# Mutating a minibinder against holo-[acyl-carrier-protein] synthase

Target, holo-[acyl-carrier-protein] synthase: MVIGIGIDLVQISRFEQAATRHGARLLNRLFTGAEQARLRHYRSPGRHLAARFAAKEAAFKALRTGWGQGVVWQDVEIVGGGREPSSVVLSGRARDVAACLGITQMLVTLTHDGDYAMACVVATDGR

Starting minibinder: RRERYERIAKRLLKELGIDEDDPLARFVREAVQMMLKFGGEDPEKRRRMAKLFFKAAKDMYDRGNPIVAFVMRILYRFLLRS

Computed backbone of the complex, before any changes:
Amino acid sequence: MVIGIGIDLVQISRFEQAATRHGARLLNRLFTGAEQARLRHYRSPGRHLAARFAAKEAAFKALRTGWGQGVVWQDVEIVGGGREPSSVVLSGRARDVAACLGITQMLVTLTHDGDYAMACVVATDGR
Amino acid sequence: RRERYERIAKRLLKELGIDEDDPLARFVREAVQMMLKFGGEDPEKRRRMAKLFFKAAKDMYDRGNPIVAFVMRILYRFLLRS
């Protein structure tokens, strides 16, 4: 059963400008070390980071149906991609909120075209 | 322009047979709001949004979410109606 759904869109150039202006402090607040390490292999990592930021926002929206507060960006880690589907790993407060809602899966899709990235997250109780 | 996206969202929910209490209802409203905020009256931005929705719908279908994918395809077609 679908328990929550979220969608978000990020302008890649605006995200890249913010990342350049604020540097590693912003990236370390938004992304885990593992997320950043995976994306260093891409020639243009900015669009991939923007898509993952959109995914974190979409995940927060999906959790809102029962969520109180206290979730931070790194509680939502986007793993996979490339050959394999991207997926969401929750930790900290985000994991606790998801458990309270009966969520056992969070499915994510990431897309981009031109200067825009979009993500959609579907939170389910399995089957 | 809040009146406009609320009218559009309500019409889409009625056409899709989605109850106000369904998680899909909030998703449709948020998606319409995002479409109008980003795309506005600009046909090029609407086409870019439609491409994003189409790609996401395909991926959601492939991952076993055909209902969410179907709703996203309806939203995509709405974007192309400009």
């Amino acid at each position: 059963m679908v328990i929550g759904i979220g969608i978000d869109l990020v302008q890649i150039s605006r995200f890249e400008q913010a990342a350049t202006r604020h540097g590693a402090r912003l990236l370390n607040r938004l992304f885990t070390g593992a997320e950043q390490a995976r994306l260093r292999h891409y020639r243009s990592p900015g669009r991939h980071l923007a898509a993952r930021f959109a995914a974190k926002e979409a995940a927060f929206k999906a959790l809102r149906t029962g969520w109180g507060q206290g979730v931070v960006w790194q509680d939502v880690e986007i793993v996979g991609g490339g050959r394999e589907p991207s997926s969401v790993v929750l930790s900290g407060r985000a994991r606790d909120v998801a458990a309270c809602l009966g969520i056992t899966q969070m499915l994510v899709t990431l897309t981009h075209d031109g200067d825009y990235a979009m993500a959609c997250v579907v939170a389910t109780d399995g089957r | 322009r809040r009146e406009r996206y609320e009218r559009i969202a309500k019409r889409l929910l009625k056409e899709l047979g989605i109850d106000e209490d369904d998680p899909l209802a909030r998703f449709v409203r948020e998606a319409v709001q995002m479409m109008l905020k980003f795309g506005g009256e600009d046909p090029e931005k609407r086409r870019r949004m439609a491409k994003l929705f189409f790609k996401a719908a395909k991926d959601m279908y492939d991952r076993g979410n055909p209902i969410v994918a179907f709703v996203m395809r309806i939203l995509y077609r709405f974007l192309l109606r400009s």

All structures and binding effects here were computed by a model, and none was measured in the laboratory.

## Round 1: M34I+A56G

M34I+A56G was predicted to destabilize the complex, and the starting design remained the parent. On binder helix 2, M34 had rested against target I7, D8 and L9, while A56 on helix 3 grazed target T109, T111 and M118. The variant could not be placed reliably. Branched isoleucine and flexible glycine can both weaken a helix, but their effects were not separated.

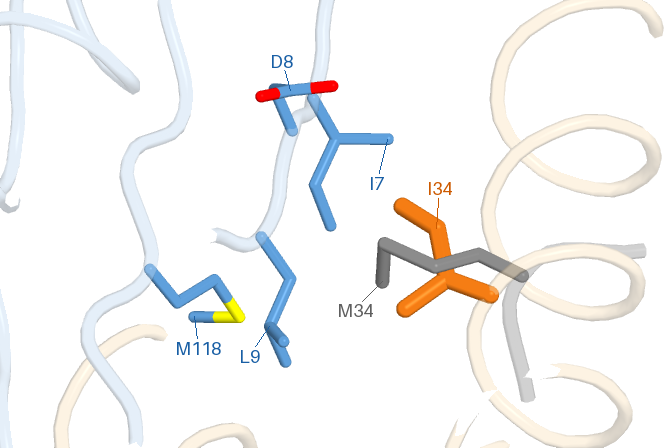
M34I beside target I7, D8, L9 and M118, with the old side chain gray, the new one orange and target residues blue. Throughout, dashed lines are the polar contacts of just the one model drawn; only those that persist from model to model count as bonds in the text.

## Round 2: M34R+F38L

With M34R+F38L, computed binding went up, making this the new parent. R34 formed a salt bridge with target D8 and a hydrogen bond to the L9 backbone, neither available to methionine, although it sat near the like-charged K61. L38 kept the phenylalanine's contact with target L9 and traded Y116 for V10. Binder E30, A31 and K45 also gained contacts. The charge pairing was a plausible contributor, though neither mutation was tried alone.

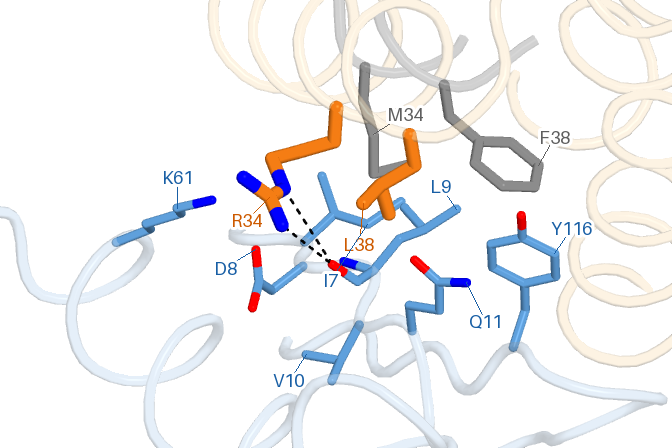
M34R+F38L with target I7, D8, L9, V10, Q11, K61 and Y116.

## Round 3: A56I

The predicted effect of A56I was negative, so it was dropped. Isoleucine pressed against target T109, T111 and M118, which alanine had only brushed, and reached A119 and C120. However, binder R48 lost its salt bridge to target D113, and binder E30 and K51 lost contacts too. The extra bulk may have shifted the binder on the target's strands.

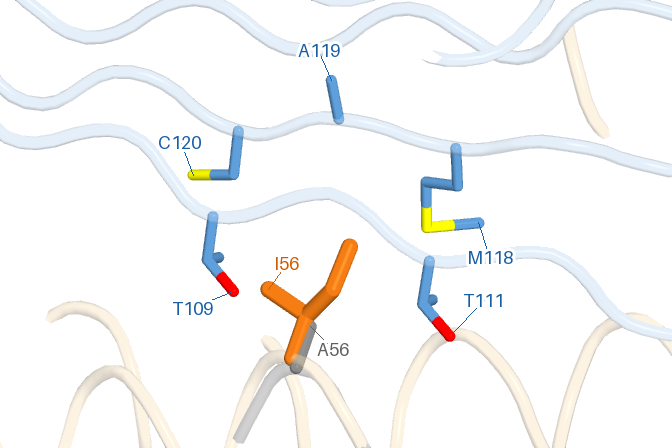
A56I facing target T109, T111, M118, A119 and C120.

## Round 4: V68F

V68F was expected to be a weaker binder than the parent and was set aside. On helix 4, valine had touched target V122; the ring kept that contact and added I5 and C120, while binder M49 gained target Y116. These contacts did not explain the decline.

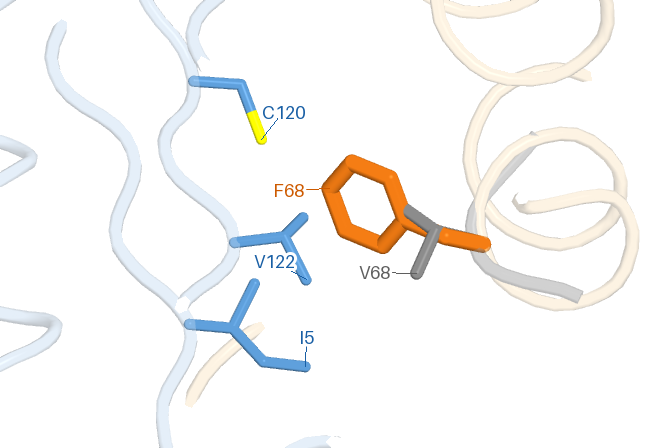
V68F near target I5, C120 and V122.

## Round 5: L38E+K55R

Computed binding fell sharply with L38E+K55R, and the parent stood. L38 had lain against target L9 and V10, while K55 touched target T111, hydrogen-bonded to the H112 backbone and paired with D113. No dependable binding mode emerged. Chemically, a carboxylate on a hydrophobic patch was the more drastic change, but this pair could not establish the cause.

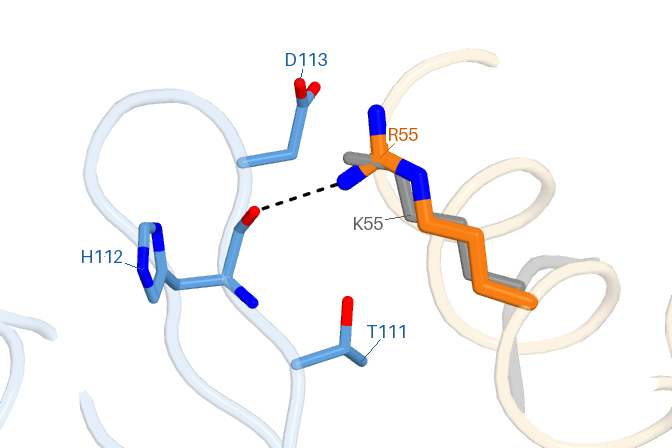
K55R beside target T111, H112 and D113.

## Round 6: F27T+L38E

F27T+L38E was predicted to destabilize the complex severely and was discarded. The ring of F27, on helix 2, had covered target I5, I7 and C120, and L38 had met target L9 and V10. The model left the variant's position uncertain, possibly because both hydrophobic anchors had been replaced by polar side chains.

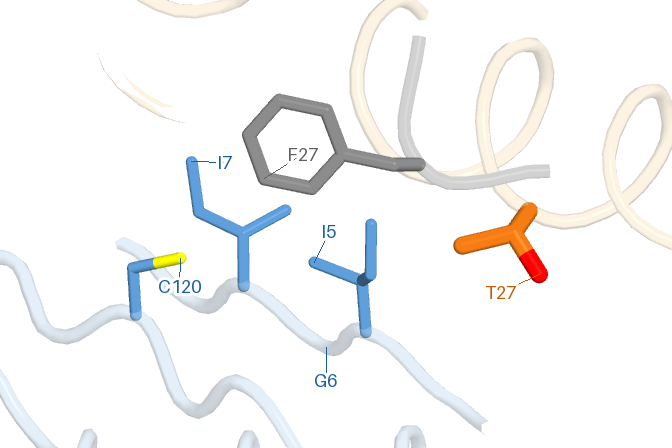
F27T, laid onto the parent's pose, with target I5, G6, I7 and C120.

## Round 7: K55R+A56I

For K55R+A56I the predicted effect was negative, leaving the parent unchanged. R55 retained the lysine's interactions and added a hydrogen bond to target T111. I56 again spread to target A119 and C120, while binder R34 and F53 lost their packing against target L9, and R48 against Y116. Since A56I alone had also done worse, crowding at position 56 was the likelier cause.

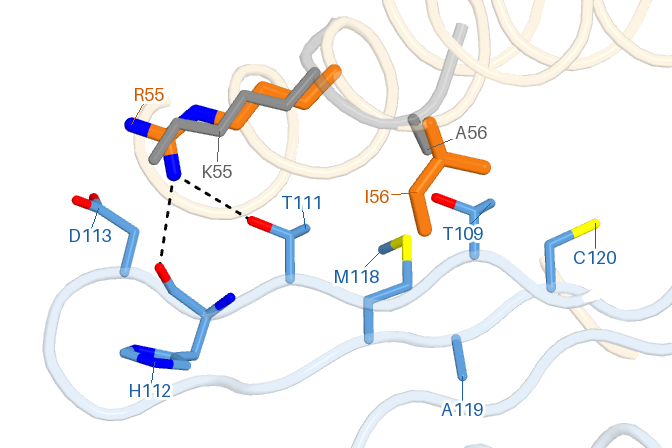
K55R+A56I with target T109, T111, H112, D113, M118, A119 and C120.

## Round 8: F27N

F27N alone sent computed binding steeply down and was not kept. With a small polar amide replacing the ring over target I5, I7 and C120, the model found no convincing arrangement. This suggested that covering that hydrophobic patch was central to the interface.

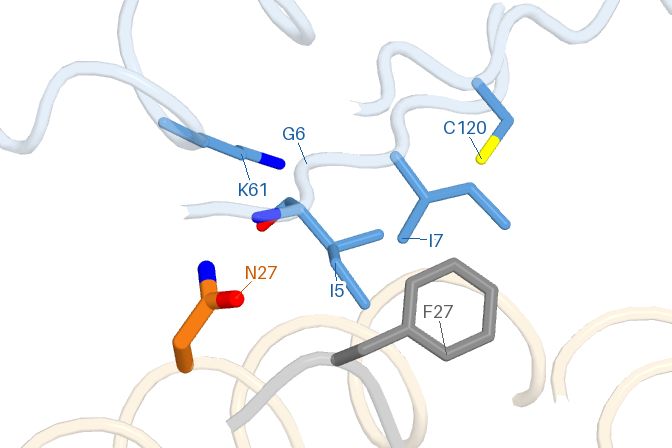
F27N, superimposed on the parent's pose, near target I5, G6, I7, K61 and C120.

## Round 9: P23L

P23L was predicted to stabilize the complex and became the parent. Proline, early in helix 2, had only skimmed target V2, I3 and I5, whereas leucine settled against V2 and I3. Its longer aliphatic side chain probably suited this nonpolar stretch better.

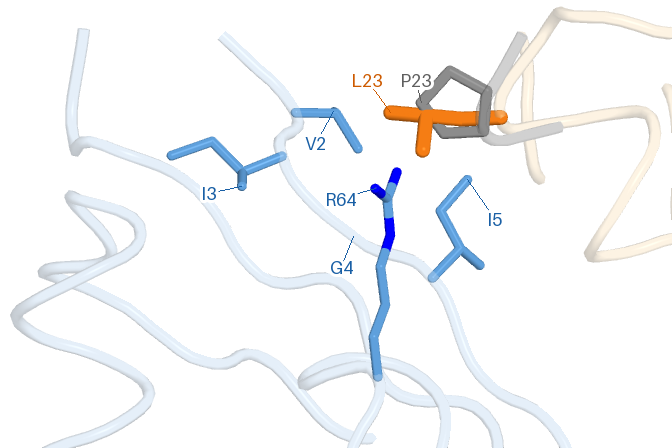
P23L with target V2, I3, G4, I5 and R64.

## Round 10: L38Q+R48V

The L38Q+R48V variant was expected to bind more weakly, so the parent was retained. Q38 made hydrogen bonds involving target L9 and Y116 but gave up leucine's contact with V10. On helix 3, V48 still touched target D113 and Y116, but could not replace arginine's salt bridge to D113. Binder R34 and F53 also lost packing against target L9. Either mutation could have been responsible.

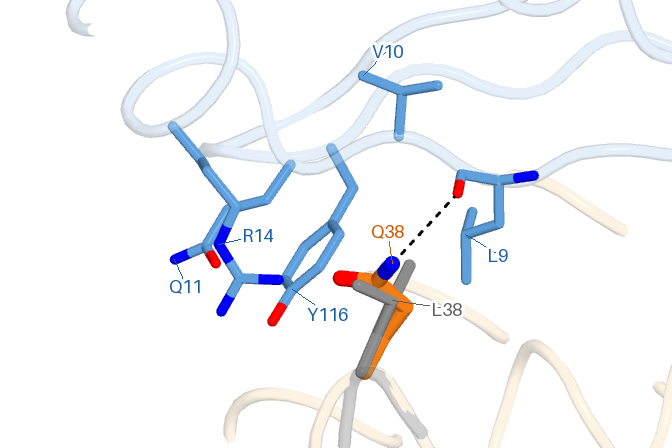
L38Q among target L9, V10, Q11, R14 and Y116.

## Round 11: R26S+M72K

R26S+M72K had a strongly negative predicted effect and went no further. R26, on helix 2, had hydrogen-bonded to the backbone of target K61, despite the positive R64 nearby, and M72, on helix 4, had touched target C120. The variant's placement was unreliable. The cause may have been the loss of that hydrogen bond, a charge in a nonpolar site, or both.

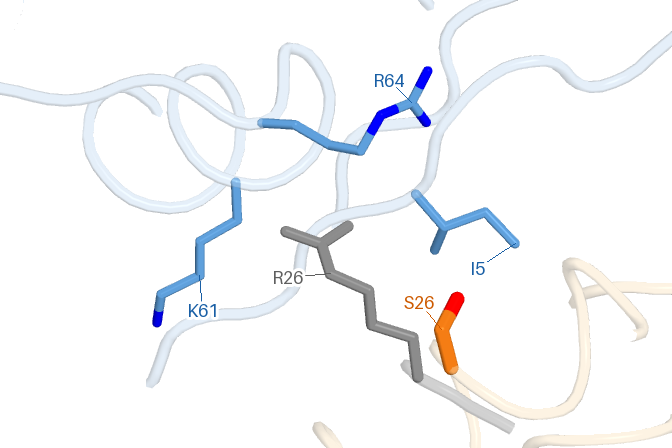
R26S near target I5, K61 and R64.

## Round 12: K55R+M60L

Computed binding rose with K55R+M60L, and both mutations were carried forward. R55 preserved the bonds to target H112 and D113 but no longer packed against T111. L60, also on helix 3, kept target T109 and relinquished C120 and V122. Nearby, binder L23 moved from target I3 to I5, V68 gained I5, and M72 shifted from C120 to I7. The hydrophobic surfaces may have fitted together better, though neither mutation could be credited individually.

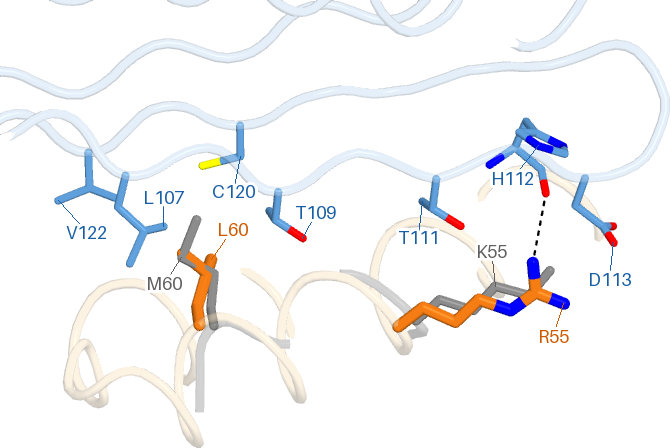
K55R+M60L with target L107, T109, T111, H112, D113, C120 and V122.

## Round 13: F27T+L38A

F27T+L38A was expected to be a much weaker binder and was rejected. T27 still touched target I5 and I7 but lost G6 and C120. A38 stayed by target L9 and Y116, gaining a backbone hydrogen bond to the latter, but missed V10. Binder R34 and F53 lost packing against target L9 as well. Shrinking both side chains probably left too much nonpolar surface uncovered.

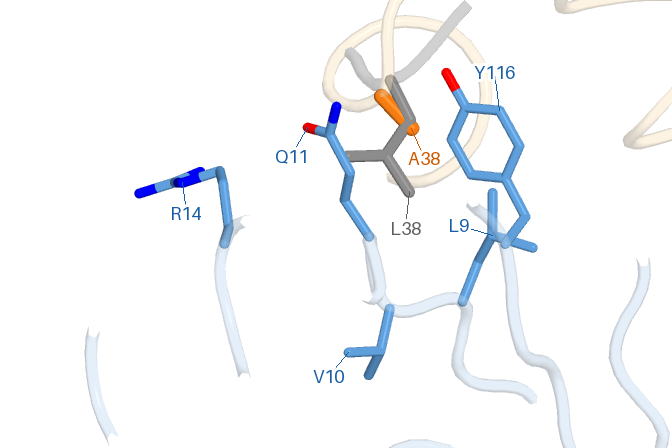
L38A beside target L9, V10, Q11, R14 and Y116.

## Round 14: R34K+L52S

A large destabilization was predicted for R34K+L52S, so the parent stayed. K34 kept the salt bridge to target D8 but lost the hydrogen bond to the L9 backbone. On helix 3, L52 had nestled among target T111, H112, D113, Y116, A117 and M118; serine kept only M118 and a hydrogen bond to T111. Emptying that site looked the greater loss, although it was not tested alone.

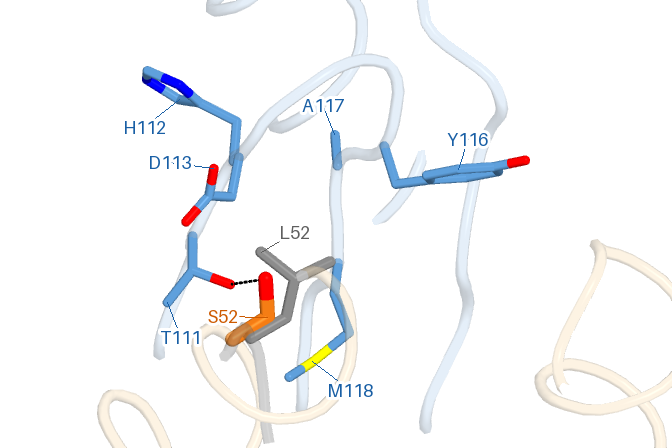
L52S with target T111, H112, D113, Y116, A117 and M118.

## Round 15: L38E

With L38E by itself, computed binding went down, and leucine was retained. Glutamate still touched target L9 and Y116, and gained a salt bridge to R14 and a backbone hydrogen bond to Y116. Like glutamine and alanine before it, it lost target V10. The polar gains apparently did not repay the loss of leucine's hydrophobic fit.

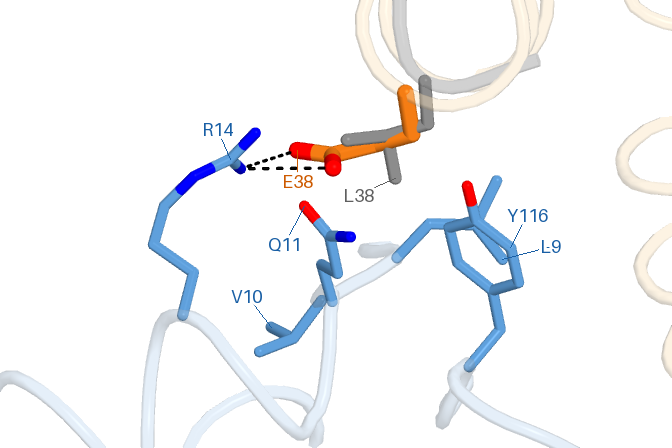
L38E near target L9, V10, Q11, R14 and Y116.

## Round 16: N65Q

The predicted effect of N65Q was positive, and it was kept. In the loop between binder helices 3 and 4, asparagine had made only glancing contact with target L107 and V122. Glutamine lay against V122, presumably helped by its extra methylene.

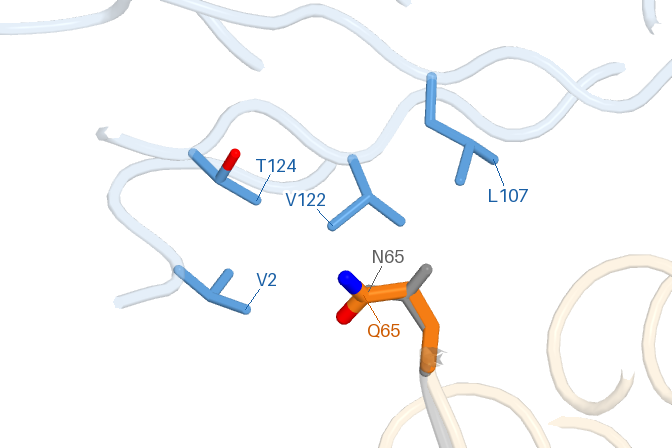
N65Q with target V2, L107, V122 and T124.

## The final design and what the target wants

The best design carried P23L+M34R+F38L+K55R+M60L+N65Q and was expected to be a far stronger binder than the start, with a confidently modelled interface.

Final sequence: RRERYERIAKRLLKELGIDEDDLLARFVREAVQRMLKLGGEDPEKRRRMAKLFFRAAKDLYDRGQPIVAFVMRILYRFLLRS

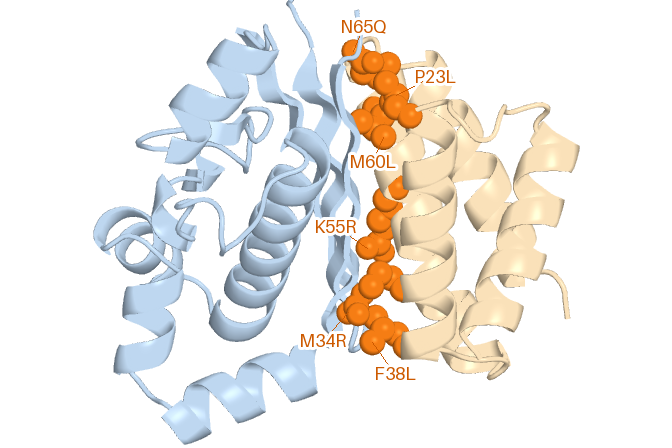
The whole final complex, with the target pale blue, the binder pale orange and side chains that differ from the start as orange spheres.

The predictions favored hydrophobic cover over the target's strands: binder F27 on target I5, I7 and C120, L23 on V2 and I5, and L38 on L9, V10 and Y116. Binder L52 filled the site around target T111, Y116 and M118, though it was only changed alongside another residue.

Around that core, the favored designs offered long, basic side chains to the target's aspartates, with R34 at D8, and R48 and R55 at D113. Binder D59 and R63, never varied, added hydrogen bonds to the target, and Q65 reached target V122. Leucine at binder position 60 was favored together with R55.

The predictions argued against small polar residues at binder position 27, glutamate at 38, and added bulk such as isoleucine at 56 or phenylalanine at 68. At those last positions, gaining contacts did not translate into better computed binding.